Design review of a nanobody against a KEOPS complex subunit

The target was a subunit of the KEOPS complex from the DPANN group of archaea, possibly a single domain of that protein. Its sequence was: MTETYTATISVKGDPEKLYECLAPEQVEYDRSSFNIKKIKDGLEFEITSKDATALRATLNAISQSLIIFEKAAKPERKTK

The site combined a strand with exposed backbone, an adjoining helical region and nearby loop residues. The binder was a nanobody (VHH) that started from this sequence: EVQLVESGGGLVQPGGSLRLSCAASGFTIRDYTIAWFRQAPGKEREGVSGIATRFGRPYYADSVKGRFTISSDNAKNTVYLQMNSLRPEDTAVYYCARSERYHFGPLREGDFDYWGKGTLVTVSS

Predicted complex (target, then binder):
């Protein structure tokens, strides 16, 4: 039997800024699907994949978006 | 409250075209995923196409790729399904559905919380 692989990623942060950093058009959907839901202080990603290779690829794509979000969320330094 | 109203169904000859509309009320489509499912007589309901409207990247089932196009109009709070090169096997009741989550990839009925009543599409000579 083919196993289904699942993962959940929870991220604290401003949901609108997180959405701006997402690039879902780069994910091939034939082996994975995922959902994004608002939670109290951020977003929750629920991933379902046909195999472990597809799971890794989807996790990597989401992680790359989170790196962008982390950089954008850092406070600006003031020069005075 | 939350409503989804499908329209645009009808009788069309093979090779013809139809455009289905899903008019939403009670919520803003930008915040949701809108999808089309269809059910032919005696068959299970199947996912046809969906769009997480904020992101604009559509999903299509293999059986309709290249023939169907999903789009959204946020100003009219409406999602469209343009169906070209219609075949007799496309005959079904087409349902519009909403998911509270942004959904990407293959469509599953269990991910959708509100459903329209459906519009009948018949493809026959």
């Amino acid at each position: 039997m083919t196993e289904t692989y699942t993962a959940t990623i929870s991220v604290k942060g401003d949901p609108e800024k997180l959405y701006e950093c997402l690039a879902p058009e780069q994910v091939e959907y034939d082996r994975s699907s995922f959902n994004i839901k608002k939670i109290k202080d951020g977003l929750e990603f629920e991933i379902t994949s046909k195999d472990a290779t597809a799971l890794r690829a989807t996790l990597n794509a989401i992680s790359q978006s989170l790196i962008i979000f982390e950089k954008a969320a850092k406070p600006e330094r003031k020069t005075k | 409250e939350v409503q989804l109203v499908e329209s645009g169904g009808g009788l069309v000859q093979p090779g013809g075209s139809l455009r289905l509309s899903c008019a939403a009320s009670g919520f803003t489509i930008r915040d949701y995923t809108i999808a089309w499912f269809r059910q032919a007589p005696g068959k299970e309901r199947e996912g046809v196409s969906g769009i997480a409207t904020r992101f604009g990247r559509p999903y299509y089932a293999d059986s309709v790729k290249g023939r169907f196009t999903i789009s959204s109009d946020n100003a009219k709070n409406t999602v469209y399904l343009q169906m070209n090169s219609l075949r007799p096997e496309d005959t079904a009741v087409y349902y519009c559905a909403r998911s509270e989550r942004y959904h990407f990839g293959p469509l599953r009925e269990g991910d959708f919380d509100y459903w329209g009543k459906g519009t009948l599409v018949t493809v026959s000579s």

All structures and effects described here are predictions from a structural model, plausible but never checked by experiment. Residues are numbered sequentially along each chain, without an antibody numbering scheme.

At the start, the binder's CDR3 paired backbone to backbone with target strand residues F34 and I36, while CDR2 lay against target E16, Y19, L22, P24 and E25. Each trial altered the best design so far, called the reference, and its changes were carried forward only if the variant replaced it.

Trial 1 made the change R57→F in CDR2, where the arginine rested against target E25 and hydrogen-bonded to its backbone. The variant was far inferior by the score. It could not be placed reliably on the target, which suggested that the starting design depended on that arginine, perhaps for its hydrogen bond.

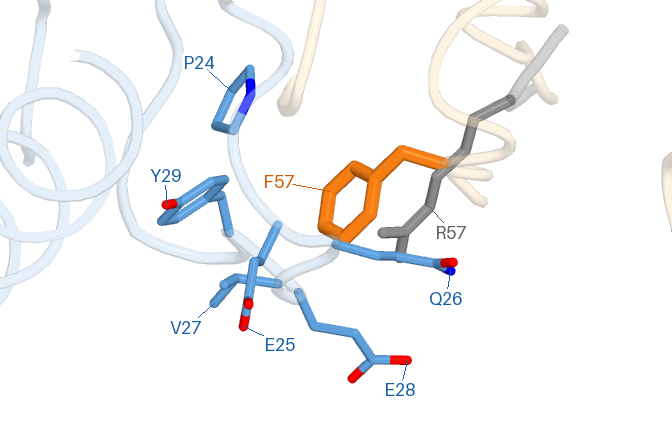
R57→F is shown with the old side chain in gray, the new one in orange and target residues P24 through Y29 in blue. The close-ups each come from a single predicted structure, whose polar contacts are dashed; some don't hold up in repeat predictions, and the text doesn't count them.

Trial 2 tested F55→P, replacing a CDR2 ring that lay across target Y19, L22 and P24. This was expected to hurt. The binding geometry became uncertain, possibly because proline offers less nonpolar surface and restricts the loop's backbone.

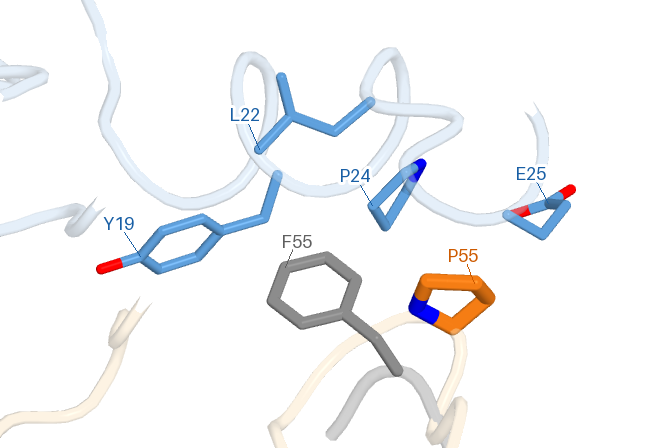
F55→P is laid onto the earlier design's pose beside target Y19, L22, P24 and E25.

Trial 3 introduced R101→N in CDR3. The arginine touched target N35 and K37 and formed a salt bridge with E46, with its positive charge close to that of K37. The variant was superior by the score and became the reference. N101 sat against target I36 and K37, while binder P106 gained contact with target S33 and binder R108 with target T48. Relief of the repulsion from K37 probably outweighed the lost salt bridge.

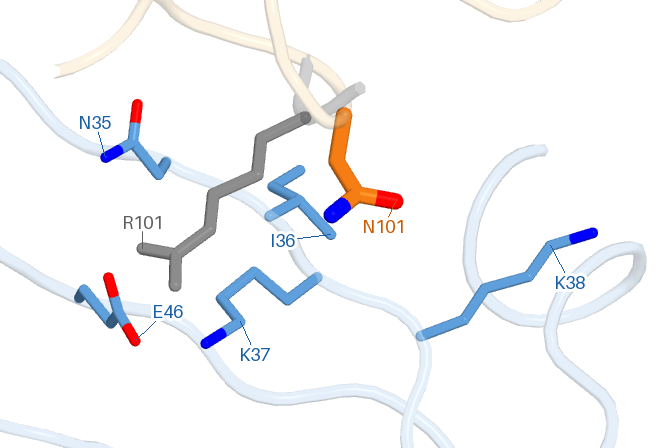
R101→N is shown with target N35, I36, K37, K38 and E46.

In trial 4, F55→W enlarged a ring that now touched target Y19 and L22. The score was about the same, and the change was not kept. Tryptophan held both contacts, reached target P24 and hydrogen-bonded to the backbone of Y19. The patch apparently had room for a larger aromatic, though the added contacts brought no clear gain.

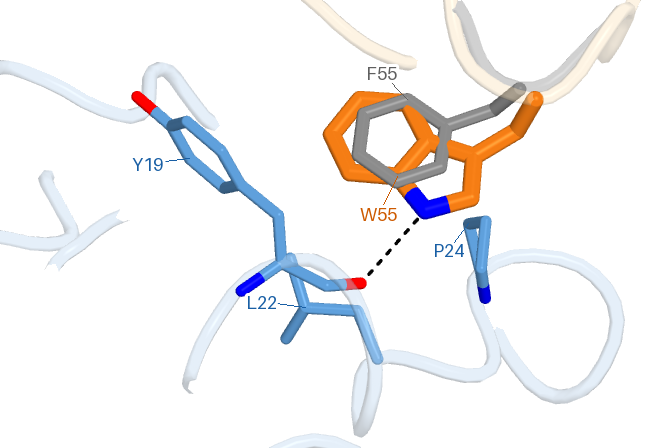
F55→W is shown with target Y19, L22 and P24.

Trial 5 made P106→N at a CDR3 proline in contact with target Y29 and S33. It was expected neither to help nor to hurt, so the reference stood. Asparagine stayed against S33 and gave up Y29 for a hydrogen bond to target N35, seemingly an even trade.

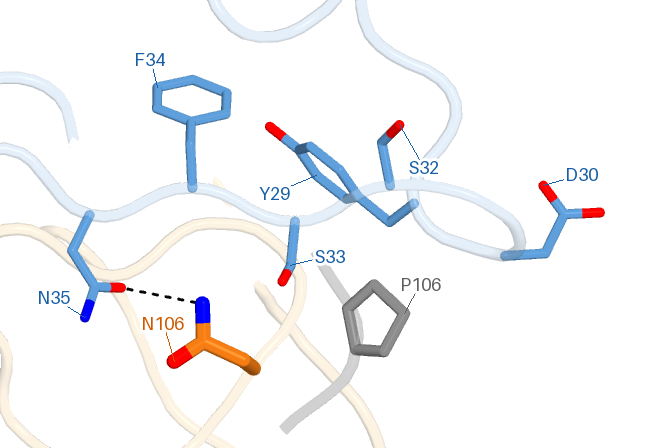
P106→N is shown with target residues including Y29, S33 and N35.

Trial 6 tested F104→Y. This CDR3 phenylalanine nestled among target P24, Y29, F34 and I36 and shared a backbone hydrogen bond with F34. The change was expected to hurt badly, and no dependable binding arrangement emerged. Tyrosine adds only a hydroxyl, so the pocket probably lacked either room or a hydrogen-bond partner for it.

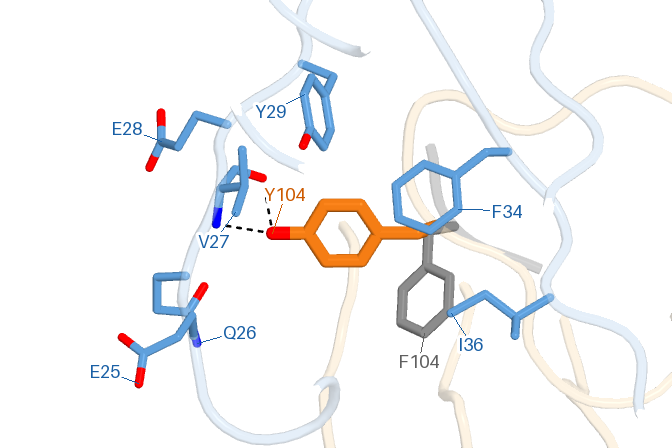
F104→Y is shown with target E25 through Y29, F34 and I36.

Trial 7 combined F55→S/F104→W, changing both the ring on target Y19 and L22 and the ring in the pocket beside target F34. The pair was far inferior by the score and left the binder's placement unresolved. Lost nonpolar surface at 55 or crowding at 104 could have been responsible, but the trial did not separate them.

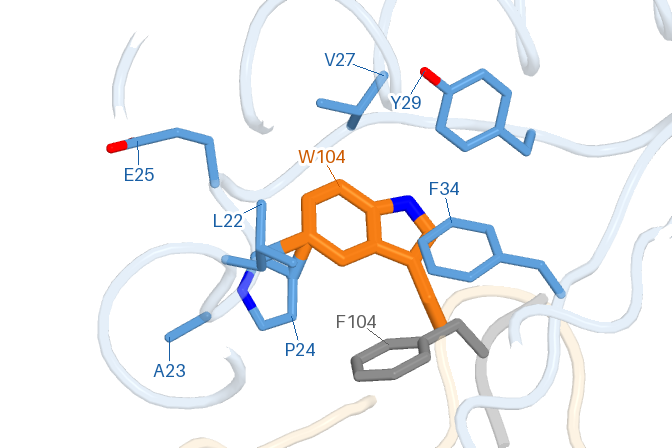
F104→W is shown with target residues including L22, P24, Y29 and F34.

In trial 8, G105→R replaced a CDR3 glycine that only grazed target Y29, S32 and S33. By the score, the variant was greatly inferior, and the model did not settle on a complex. Despite its slight contact, glycine may have permitted a backbone shape or close approach that arginine could not.

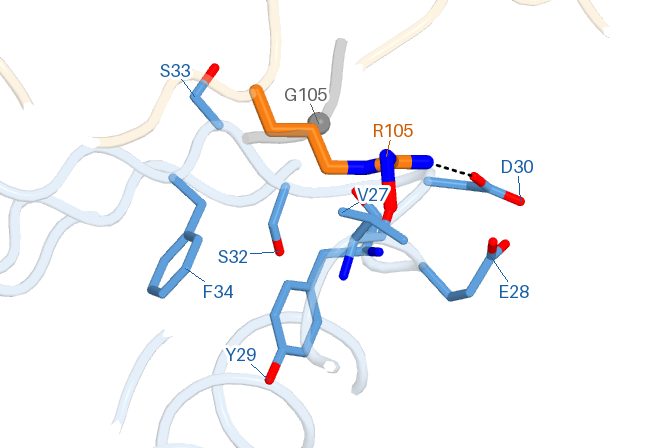
G105→R is shown with target residues including Y29, S32 and S33.

Trial 9 made N101→W, where the asparagine touched target I36 and K37. The variant scored about level with the reference and was set aside. Tryptophan also spread over target N35, E44 and E46, while binder P106 lost its contacts. Two very different neutral residues performing alike supported the idea that arginine's charge had been the drawback here.

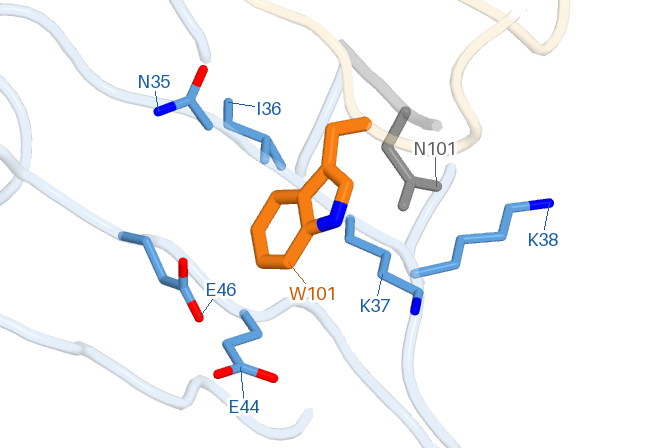
N101→W is shown with target N35 through K38, E44 and E46.

Trial 10 paired Y102→F/R108→Y in CDR3. Y102 leaned on target Y19 and shared a backbone hydrogen bond with I36, while R108 hydrogen-bonded to target S33 and touched T48. The pair was expected to make little difference and was not retained. F102 preserved both interactions, whereas Y108 made no lasting contact. Neither the hydroxyl at 102 nor the arginine at 108 appeared essential, although opposing effects could have cancelled.

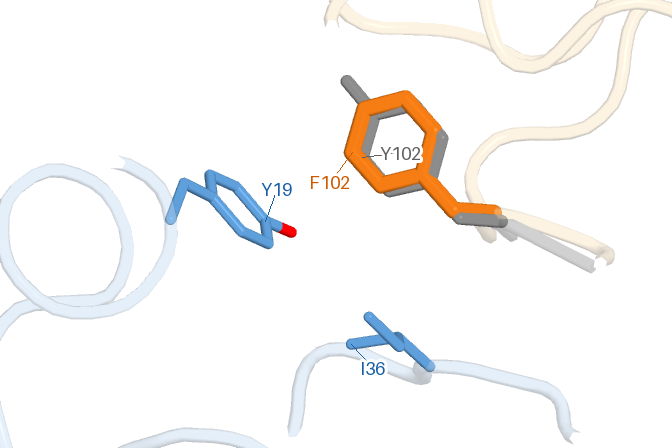
Y102→F is shown with target Y19 and I36.

Trial 11 tested H103→I at a CDR3 histidine that hydrogen-bonded to target N35. The score hardly moved, and histidine stayed. Isoleucine rested against N35 without the hydrogen bond, suggesting that simple contact served about as well.

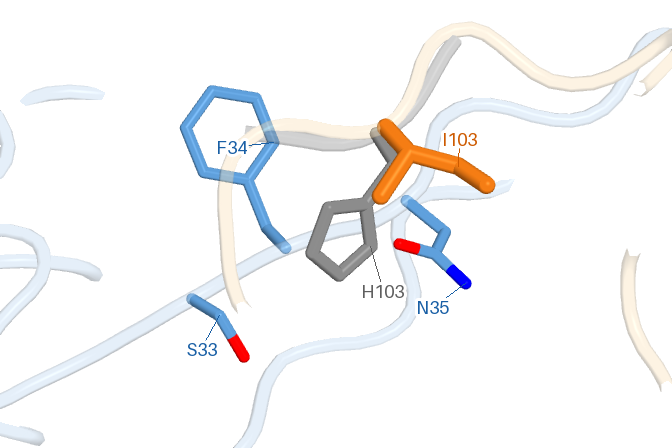
H103→I is shown with target S33, F34 and N35.

Trial 12 made R54→M in CDR2, where arginine formed a salt bridge with target E16 and lay along Y19. The change was expected to hurt severely. No trustworthy pose was found. Methionine resembles the nonpolar stem of arginine but is uncharged, so the lost pairing with E16 was the likely cause.

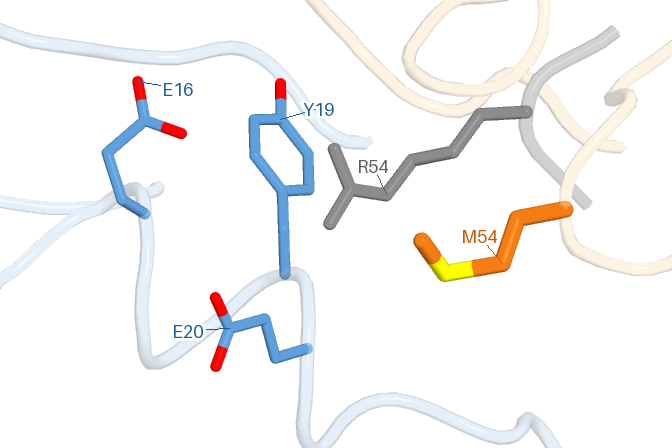
R54→M is shown with target E16, Y19 and E20.

In trial 13, P106→K replaced the proline lying against target Y29 and S33. The variant was comparable by the score, leaving the reference in place. Lysine merely brushed target Y29, S32 and S33, which implied that the proline's contacts contributed little.

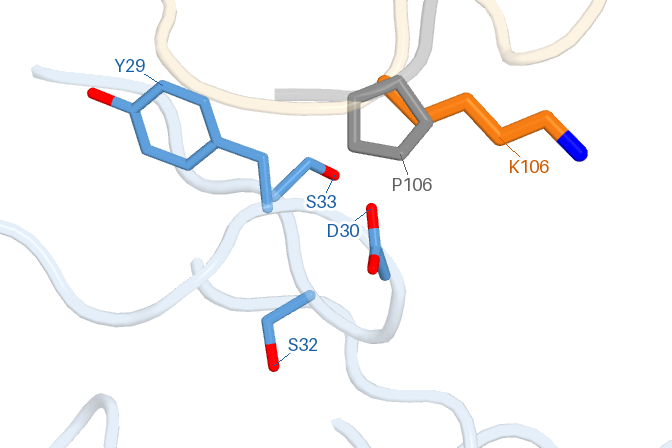
P106→K is shown with target Y29, D30, S32 and S33.

Trial 14 applied R57→F to the reference carrying N101. Here the arginine hydrogen-bonded to the backbones of target P24 and E25 and touched E25 and Y29. The change was expected to help and was carried forward. Phenylalanine lay against P24, E25 and Y29, where the proline and tyrosine rings plausibly suited an aromatic partner. The same change had been far inferior in trial 1, with only position 101 differing. N101 may have let the binder sit differently, but the contacts did not establish why the outcome reversed.

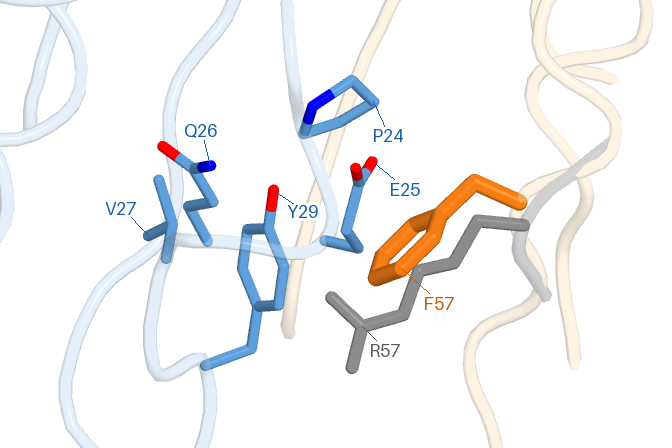
R57→F is shown with target P24, E25, Q26, V27 and Y29.

Trial 15 tested F57→W at the ring now touching target P24, E25 and Y29. It was inferior by the score, so F57 remained. Tryptophan kept only the P24 contact, probably because the larger ring could not lie the same way.

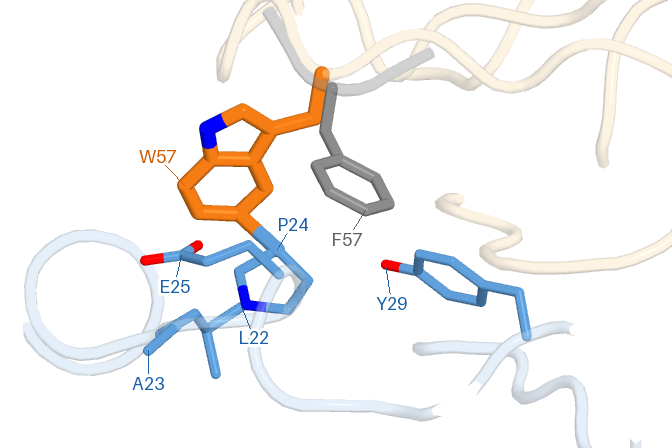
F57→W is shown with target L22 through E25 and Y29.

Trial 16 combined F55→V/Y102→W. Both original rings touched target Y19, with F55 also covering L22 and P24, and Y102 bonding to the backbone of I36. Together they were expected to hurt greatly, and the variant had no well-defined position on the target. Shrinking one neighbor of Y19 while enlarging the other may have spoiled the fit, though neither change could be blamed alone.

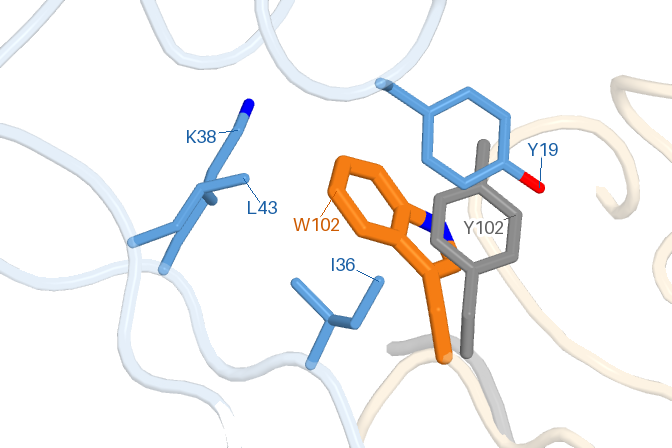
Y102→W is shown with target Y19, I36, K38 and L43.

Trial 17 made Y102→H at the tyrosine that met target Y19 and the backbone of I36. The result was inferior by the score. Histidine retained both interactions, although binder P106 lost touch with target Y29, so the contacts explained little. A smaller, more polar ring may have covered Y19 less well than tyrosine or phenylalanine.

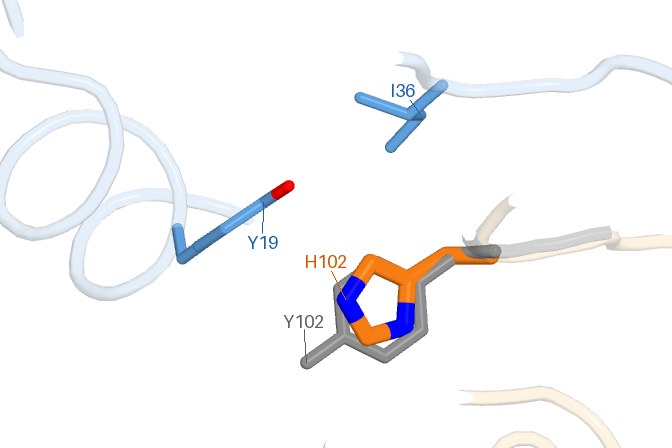
Y102→H is shown with target Y19 and I36.

Trial 18 joined F55→W/P106→N, where F55 touched target Y19, L22 and P24, and P106 touched target Y29 and S33. Superior by the score, this variant became the reference. W55 covered the same patch, and N106 touched S33 and hydrogen-bonded to target N35. Binder H103 lost its own hydrogen bond to N35, while binder R108 gained a salt bridge with target E46. Each change had been neutral alone before F57 was adopted, so the gain could have come from their combination or from the altered background.

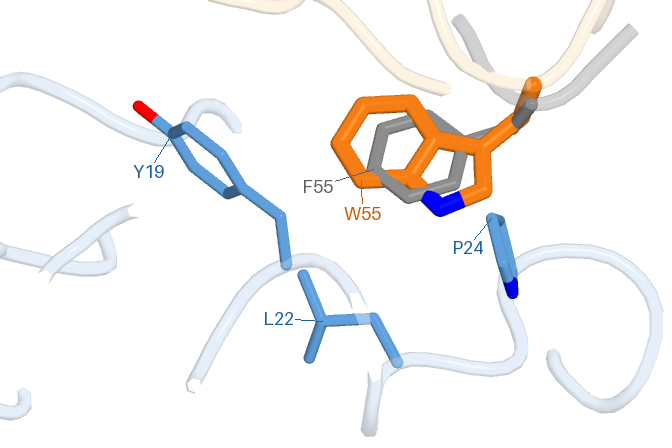
F55→W is shown beside target Y19, L22 and P24.

Trial 19 tested F112→Y at a CDR3 residue with no persistent target contact. The change was expected to help and was kept. Y112 made no steady contact either, but hydrogen bonds appeared from binder W55, H103 and N106 to the target's Y19 backbone, N35 and S33, respectively. Binder R108 lost its salt bridge with target E46, and binder D111 its hydrogen bond to target N35. Any benefit was presumably indirect, perhaps through the shape of CDR3.

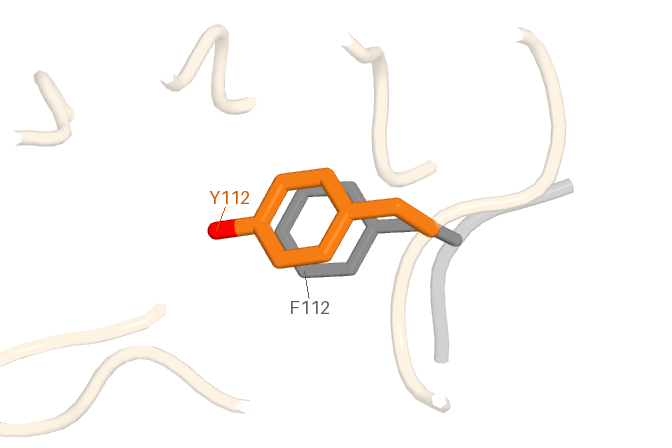
F112→Y is shown with no target residue near enough to be drawn.

The best design overall carried F55→W/R57→F/R101→N/P106→N/F112→Y. It was far superior to the start by the score, and its interface was predicted with confidence. Its sequence was: EVQLVESGGGLVQPGGSLRLSCAASGFTIRDYTIAWFRQAPGKEREGVSGIATRWGFPYYADSVKGRFTISSDNAKNTVYLQMNSLRPEDTAVYYCARSENYHFGNLREGDYDYWGKGTLVTVSS

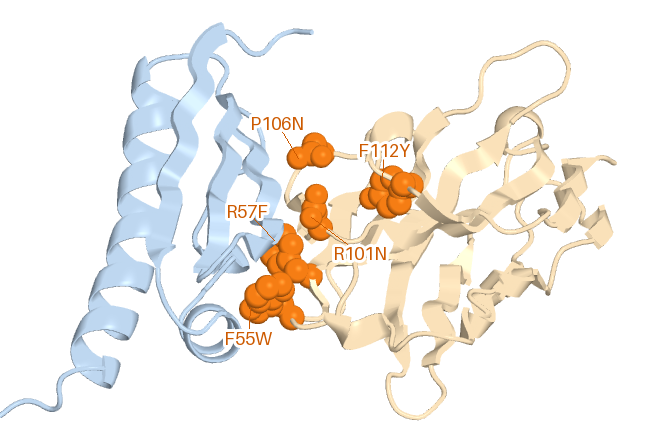
The final complex is shown with the target in pale blue, the binder in pale orange and the side chains that differ from the start as orange spheres.

For this target, the predictions favored a binder that paired its backbone at 102 and 104 with target I36 and F34 and covered the neighboring nonpolar surface with aromatic rings. The interface appeared to rest on phenylalanine at binder position 104, tyrosine or phenylalanine at 102, tryptophan or phenylalanine at 55, and arginine at 54 opposite target E16. A neutral residue was preferred at 101, beside target K37, and phenylalanine at 57 was favored once N101 was present. Binder positions 103, 106 and 108 were more tolerant, with asparagine at 106 favored in company with W55, and tyrosine at 112 was expected to help without steady contact of its own.

The predictions argued against a hydroxyl on the ring at 104, loss of the charge at 54, arginine in place of G105, tryptophan at 57, histidine at 102, and proline or probably other small residues at 55. They also favored retesting discarded changes after the reference had moved, since a side chain's value depended on the rest of the binder.